The target is a GIY-YIG nuclease family protein from Sphingobacterium. Its site spans strands, neighbouring helices and a loop near the C-terminus, and the binder is a nanobody (VHH). All structures and binding outcomes here come from computation, and none has been measured.

Target sequence: MNTYYIYISTDANRQFLQAGMTTDIQQIALLNRVVFLEMYTNQADAEKKLNELSFGRIVRERLVRKQNPNWLNLHLPIPNNKKAAVYA

Starting nanobody: QVKLQESGGGLVQPGGSLRLSCASSVPISRFILMGWYRQAPGKQRELVAGITRVGRTSYADSVKGRFTISRDDAKNTVFLQMNSLTTEDTAVYYCNAILVRLREAYEYWGQGTQVTVSS

Predicted starting complex, target first:
């Protein structure tokens, strides 16, 4: 059985929001910034989601704002330096 | 070296509950994805539930509403709460984690824990 990944990728300035689908997590690792990721076990459901996201940038942007409001890049570890702000 | 260790499997009656744990030897915040897969005898391994670094969860249709994946970053552990179990849930359950580093994905698996639902 395949896991189907639905993703939204972008650039540092959010000039594009590109939706895609793949069964290969290596393809996701090659993207610069991933701001949305969801898994499906059913290809038809994944394709329906991808088609929904293709309606326009506003649809993709609303989804990202709702699910990842800080626009974190999922490729980067969560910052943990707040505990290290010891001084000054 | 990343190591994942599942626990919490066992024998349970239909309608019962179990909670699986997956302890990681490294902080789980390093993984883009963690999840649970299962494999019943004679079947292919299938995704049960997944959780992203930011807490977005995903479920197979067959378990939605009955199973809940969660994470505790302080304990480096991911959980699967399994409720309303049926004999169809009998399988070996595997913890899975994916690390993305330098444009490559690295996949890690636990050894699995047996869940048996039987009267």
């Amino acid at each position: 059985m395949n896991t189907y990944y639905i993703y939204i990728s972008t650039d540092a300035n959010r000039q594009f929001l590109q939706a895609g689908m793949t069964t290969d997590i290596q393809q996701i690792a090659l993207l610069n910034r991933v701001v949305f990721l969801e898994m499906y076990t059913n290809q038809a459901d994944a394709e329906k989601k991808l088609n929904e996201l293709s309606f326009g940038r506003i649809v993709r942007e609303r989804l990202v704002r709702k699910q990842n409001p800080n626009w974190l890049n999922l490729h980067l570890p969560i910052p943990n330096n707040k505990k290290a702000a010891v001084y000054a | 070296q990343v190591k994942l260790q599942e626990s919490g499997g066992g024998l349970v009656q239909p309608g019962g509950s179990l909670r699986l744990s997956c302890a990681s030897s490294v902080p789980i915040s390093r993984f883009i994805l963690m999840g649970w897969y299962r494999q019943a005898p004679g079947k292919q391994r299938e995704l049960v539930a997944g959780i992203t670094r930011v807490g977005r969860t995903s479920y197979a249709d067959s378990v939605k509403g009955r199973f809940t994946i969660s994470r505790d970053d302080a304990k480096n552990t991911v959980f699967l709460q399994m409720n309303s179990l049926t004999t169809e849930d009998t399988a070996v359950y595997y913890c899975n984690a994916i690390l993305v580093r330098l444009r490559e994905a690295y996949e890690y698996w636990g050894q699995g824990t047996q869940v048996t639902v039987s009267s």

Residues are numbered sequentially along each chain, not by an antibody scheme. Each swap is made in the working design, the best nanobody so far, and judged against it.

## Design 1: R53E

Problem: What does reversing a CDR2 charge with R53E do?

Solution: The design ranks lower, so Arg53 stays. Arginine hydrogen-bonds to the backbone of target Leu74 and Leu76 and lies against Leu76, Pro77 and Ile78. Glutamate keeps only the Ile78 contact, probably because it cannot donate hydrogen bonds to backbone carbonyls.

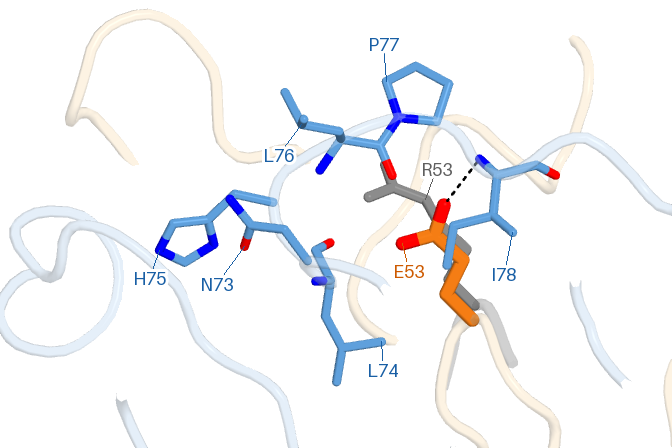
R53E, with the old side chain gray, the new one orange and target Asn73 to Ile78 blue. Only one of the repeated predictions is pictured each time, with dashes for its possible hydrogen bonds; the text goes by what most predictions agree on, which may be fewer bonds.

## Design 2: V54I

Problem: How does V54I, one carbon more in CDR2, fare?

Solution: It gives a better predicted binder and joins the working design. Isoleucine keeps valine's contacts with target Leu72 and Leu74 and also reaches Asn68, perhaps filling this largely nonpolar patch more fully.

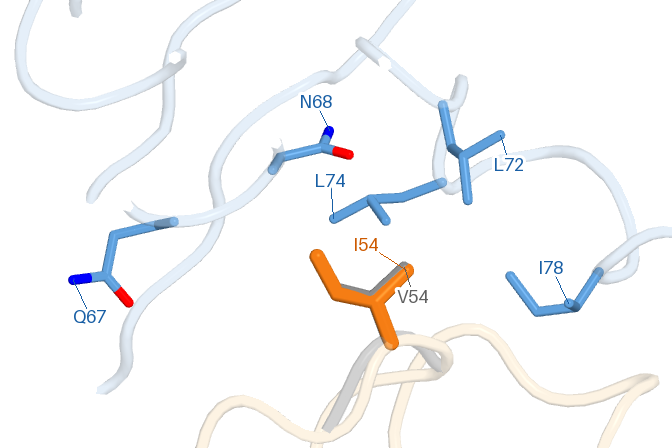
V54I near target Asn68, Leu72 and Leu74.

## Design 3: S58V

Problem: What happens when S58V removes a CDR2 hydroxyl?

Solution: The swap is predicted to be harmful and is dropped. Both residues touch target Met39, but only serine hydrogen-bonds to its backbone, a likely reason for the difference. Binder Leu47 also loses target Met39, and binder Arg56 loses target Phe36.

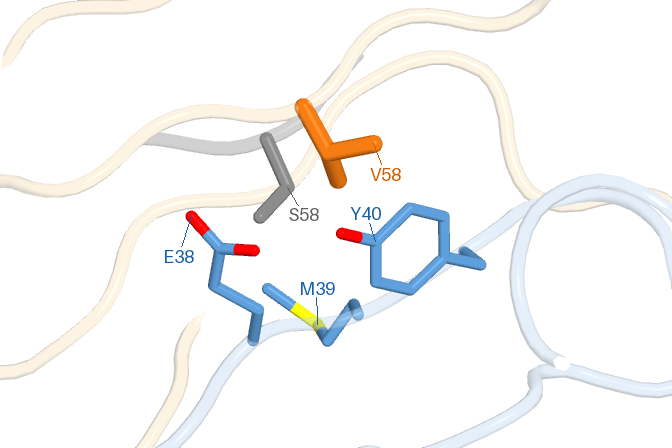
S58V beside target Glu38, Met39 and Tyr40.

## Design 4: I51W

Problem: Does the added bulk of I51W in CDR2 matter?

Solution: The design ranks about the same, and Ile51 stays. Either side chain only grazes target Met39. Nearby, binder Thr52 gains a hydrogen bond to the target's Leu37 backbone and binder Ile54 meets target Phe36, while binder Arg53 stops resting on target Leu76.

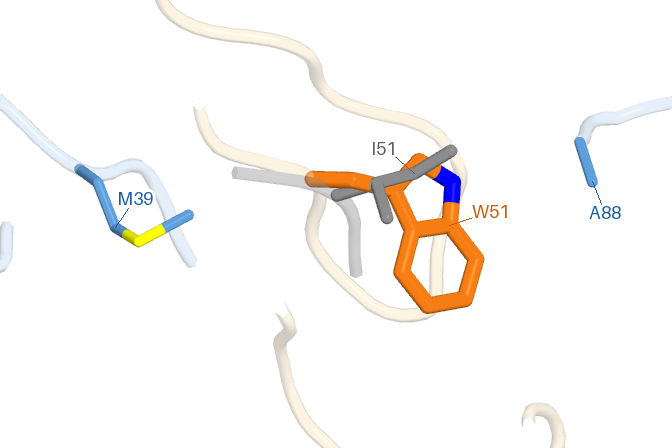
I51W with target Met39 and Ala88.

## Design 5: R53Y

Problem: How does an aromatic ring in CDR2, through R53Y, compare?

Solution: This is a poorer predicted binder and is set aside. Tyrosine lies against target Leu72, Leu74 and Pro77, but lacks the hydrogen bonds that arginine makes here to the backbone of Leu74, His75 and Leu76. Ring packing apparently cannot replace them.

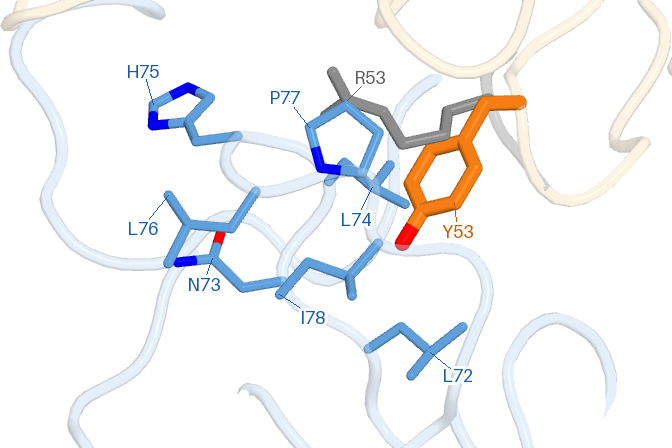
R53Y along target Leu72 to Ile78.

## Design 6: R103K

Problem: What comes of exchanging positive side chains in CDR3 with R103K?

Solution: The swap is predicted to be harmless, but is not adopted. Like arginine, lysine touches target Leu30 and hydrogen-bonds to its backbone. An added hydrogen bond to target Asn32 brings no evident gain.

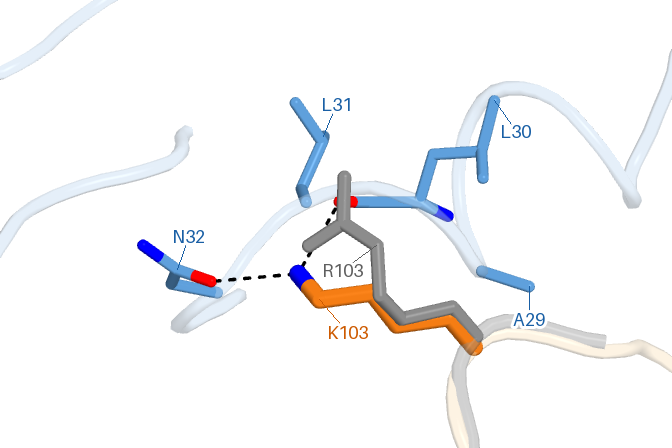
R103K beside target Ala29 to Asn32.

## Design 7: V100T

Problem: What does V100T do by placing a hydroxyl in CDR3?

Solution: The design ranks higher, and Thr100 is carried forward. Threonine has nearly valine's shape and keeps the contacts with target Ala29 and His75. It also hydrogen-bonds to His75, which plausibly explains the gain.

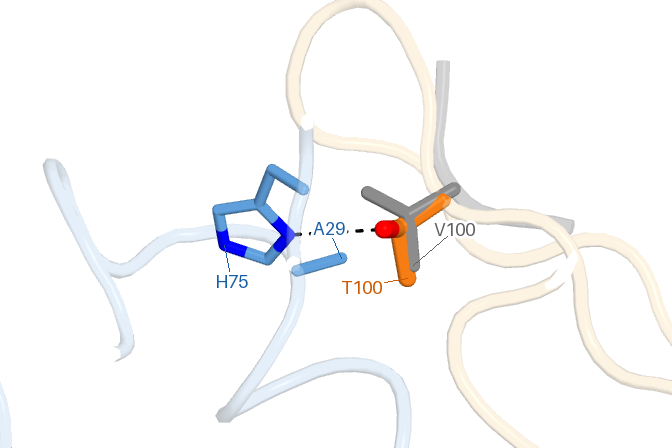
V100T with target Ala29 and His75.

## Design 8: I32L

Problem: Does moving a side-chain branch in CDR1, as I32L does, change anything?

Solution: The ranking is essentially unchanged, so Ile32 remains. Both isomers sit against target Leu37 and Leu74, suggesting that this hydrophobic patch accepts either shape.

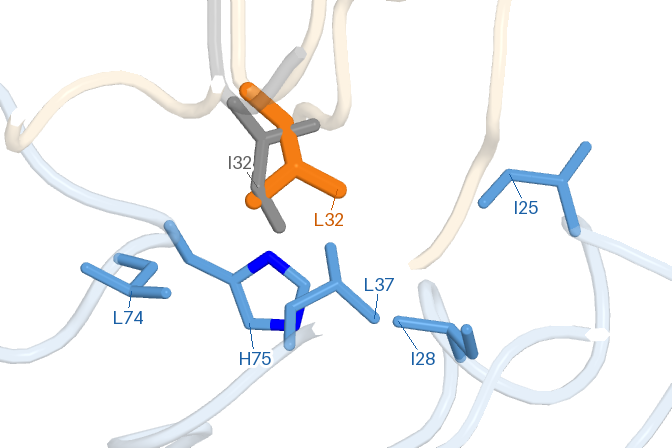
I32L near target Ile28, Leu37 and Leu74.

## Design 9: R53N

Problem: How does a short, neutral amide in CDR2, from R53N, perform?

Solution: The swap is predicted to be helpful and enters the working design. Asparagine keeps the hydrogen bonds to the backbone of target Leu74 and Leu76. It still touches Ile78 and now leans on Leu74 instead of Leu76 and Pro77. Binder Thr52 also reaches target Leu74, so the shorter side chain may let the loops fit more closely.

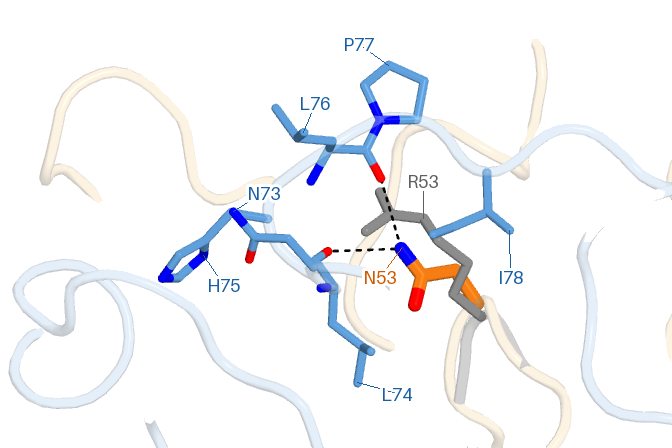
R53N along target Asn73 to Ile78.

## Design 10: I32K

Problem: What follows when I32K brings a positive charge into CDR1?

Solution: The design ranks far lower and is discarded. Isoleucine rests on target Leu37 and Leu74, whereas the lysine variant cannot be placed reliably on the target, leaving its contacts unknown. The cost of burying a charge among leucines is a plausible cause.

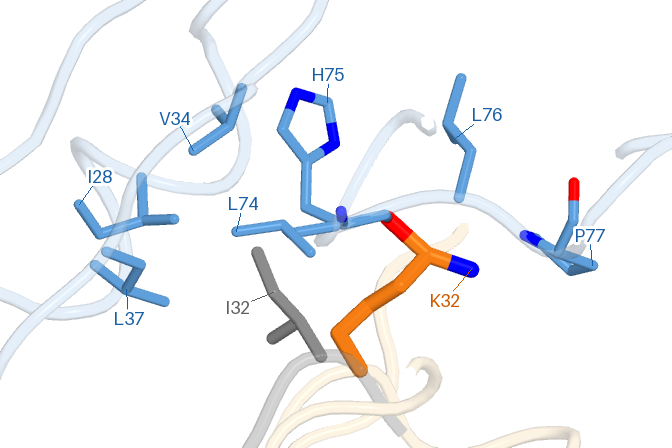
I32K with target Val34, Leu37 and Leu74.

## Design 11: R56S

Problem: What is the effect of shortening a CDR2 side chain with R56S?

Solution: The design ranks about level, and Arg56 stays. Arginine forms a salt bridge with target Glu38, hydrogen-bonds to Gln67 and lies against Phe36 and Gln67, while serine merely brushes Leu37 and Gln67. Relief of repulsion from target Lys49 might offset these losses, but the contacts do not clearly explain the tie.

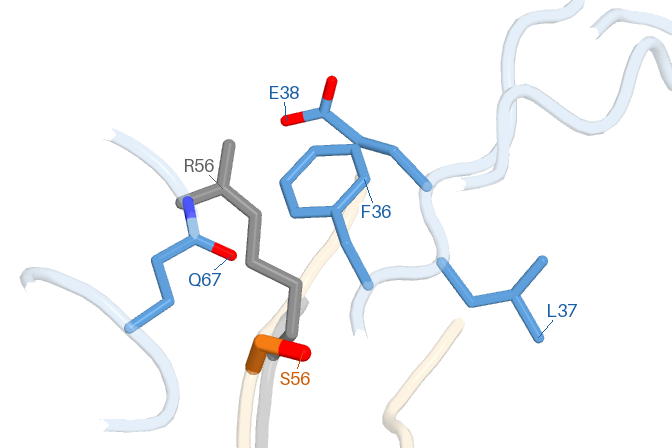
R56S near target Phe36, Glu38 and Gln67.

## Design 12: N53F

Problem: How does N53F, a nonpolar ring in CDR2, turn out?

Solution: It yields a far poorer predicted binder, so Asn53 is retained. Phenylalanine still touches target Leu74 and Ile78, but its ring cannot make the hydrogen bonds to the Leu74 and Leu76 backbone. Binder Ser29 and Ile54 also lose target Ile78, and binder Thr52 loses target Leu74, suggesting a disturbed fit along the loop.

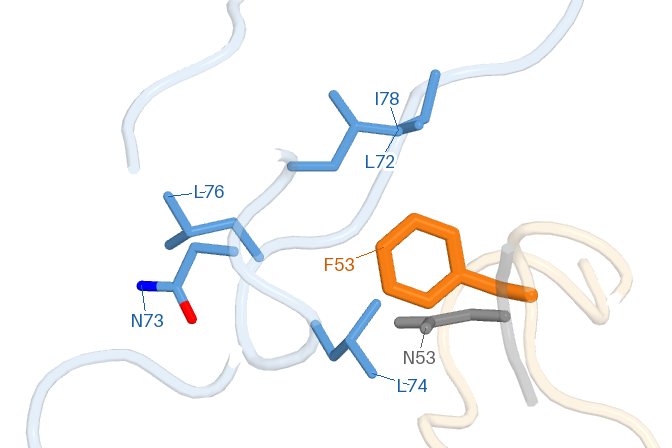
N53F beside target Leu74, Leu76 and Ile78.

## Design 13: R30Q

Problem: Does removing a CDR1 charge with R30Q make a difference?

Solution: The swap is predicted to be neutral and is not kept. Glutamine settles against target Pro77, which arginine only skims, and binder Arg56 is no longer close to target Lys49. Neither change appears to count for much.

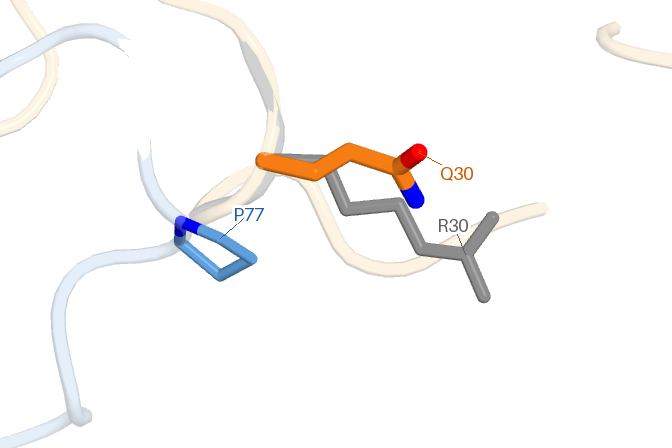
R30Q next to target Pro77.

## Design 14: L33D

Problem: What happens when L33D puts an acid in CDR1?

Solution: The swap is predicted to be very harmful and is rejected. Leucine spans target Tyr5, Leu37 and Met39, while aspartate reaches only Met39. A short, charged group probably suits this hydrophobic strand surface poorly. Binder Thr52 also loses target Leu74, and binder Asn53 loses its bond to the target's Leu76 backbone.

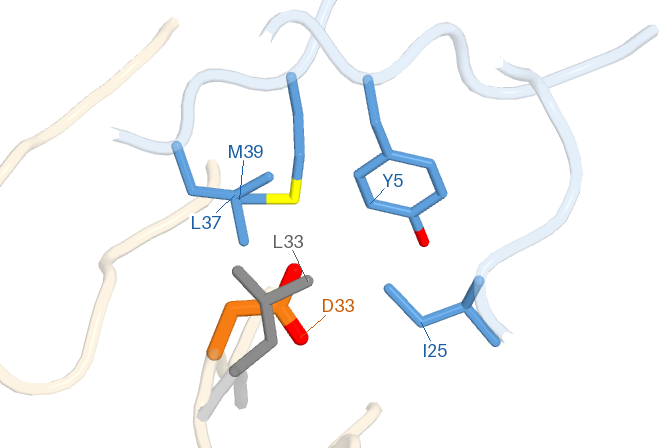
L33D with target Tyr5, Leu37 and Met39.

## Design 15: S29V

Problem: How does the more hydrophobic S29V fare in CDR1?

Solution: It ranks much the same, and Ser29 remains. The hydrogen bond to target Ile78 runs between backbones, so it needs no hydroxyl and persists. Valine adds packing against Ile78 without clear benefit.

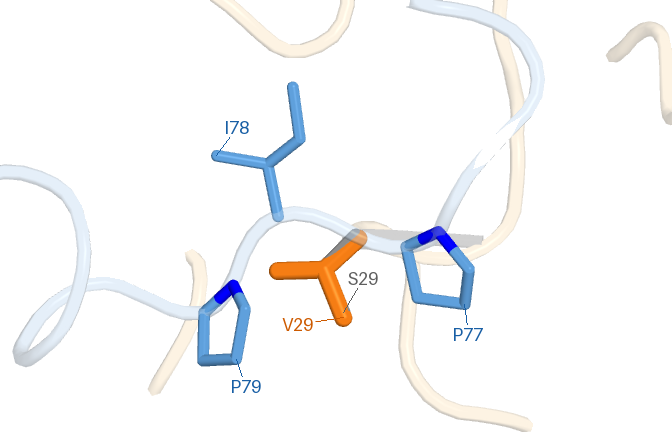
S29V beside target Pro77, Ile78 and Pro79.

## Design 16: I98R

Problem: What does I98R, a long, charged side chain in CDR3, do?

Solution: The result is a poorer predicted binder, so Ile98 stays. Both residues touch target Ile25, but binder Tyr37 and Asn53 lose hydrogen bonds to target Thr3 and Leu76, respectively, and binder Thr52 loses target Leu74. Accommodating arginine may shift the whole nanobody.

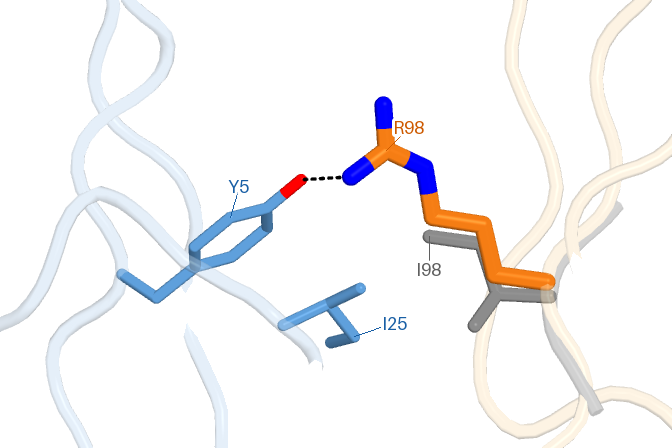
I98R near target Tyr5 and Ile25.

## Design 17: I54F

Problem: What comes of enlarging a CDR2 side chain with I54F?

Solution: The design ranks lower, and Ile54 is retained. Phenylalanine keeps target Asn68 and Leu72 but trades Leu74 and Ile78 for Gln67, Lys83 and Ala84. The ring seems too large for isoleucine's niche and turns toward more polar neighbours.

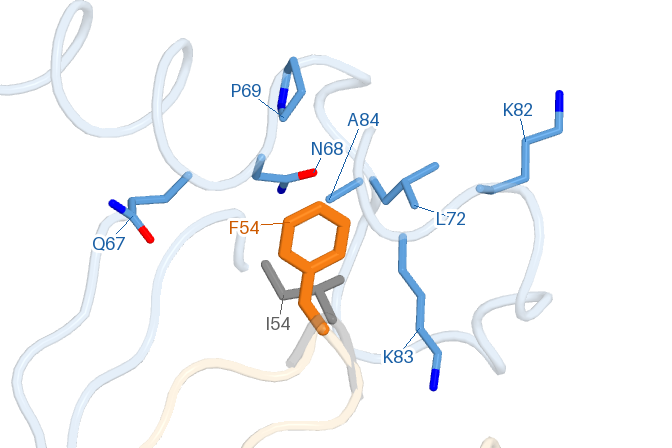
I54F among target Gln67, Asn68, Leu72, Lys83 and Ala84.

## The resulting nanobody

The best design carries R53N+V54I+V100T. It is a far better predicted binder than the starting nanobody, and its interface is modelled with confidence.

Final sequence: QVKLQESGGGLVQPGGSLRLSCASSVPISRFILMGWYRQAPGKQRELVAGITNIGRTSYADSVKGRFTISRDDAKNTVFLQMNSLTTEDTAVYYCNAILTRLREAYEYWGQGTQVTVSS

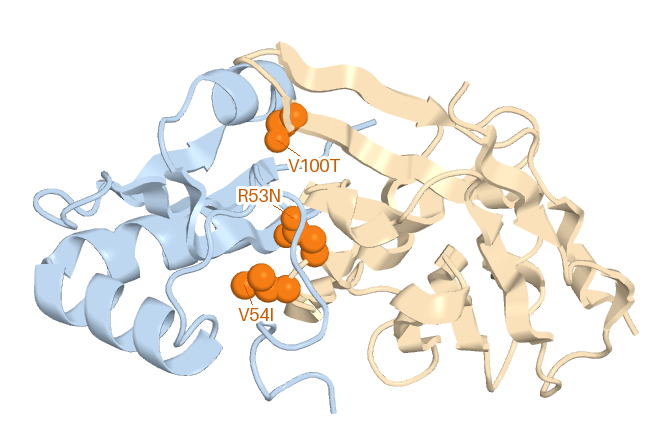
The final complex, with the target pale blue, the binder pale orange and the R53N+V54I+V100T side chains as orange spheres.

## What this target wants

The predictions favor a hydrophobic centre: isoleucine or leucine at binder position 32 and leucine at 33, covering target Tyr5, Leu37, Met39 and Leu74, with binder Ile98 against target Ile25. The charged swap tried at each of these positions ranks lower, far lower at 32 and 33. At binder position 54, isoleucine is preferred to both smaller valine and larger phenylalanine.

Around that centre, they favor compact side chains that hydrogen-bond: binder Asn53 to the backbone of target Leu74 and Leu76, binder Ser58 to the backbone of target Met39, and binder Thr100 to target His75. They argue against swaps that give up these bonds, such as glutamate or an aromatic ring at 53 and valine at 58. Binder positions 29, 30, 51, 56 and 103 each tolerate the one swap tried, so even a salt bridge, like that of binder Arg56, need not be essential to predicted binding.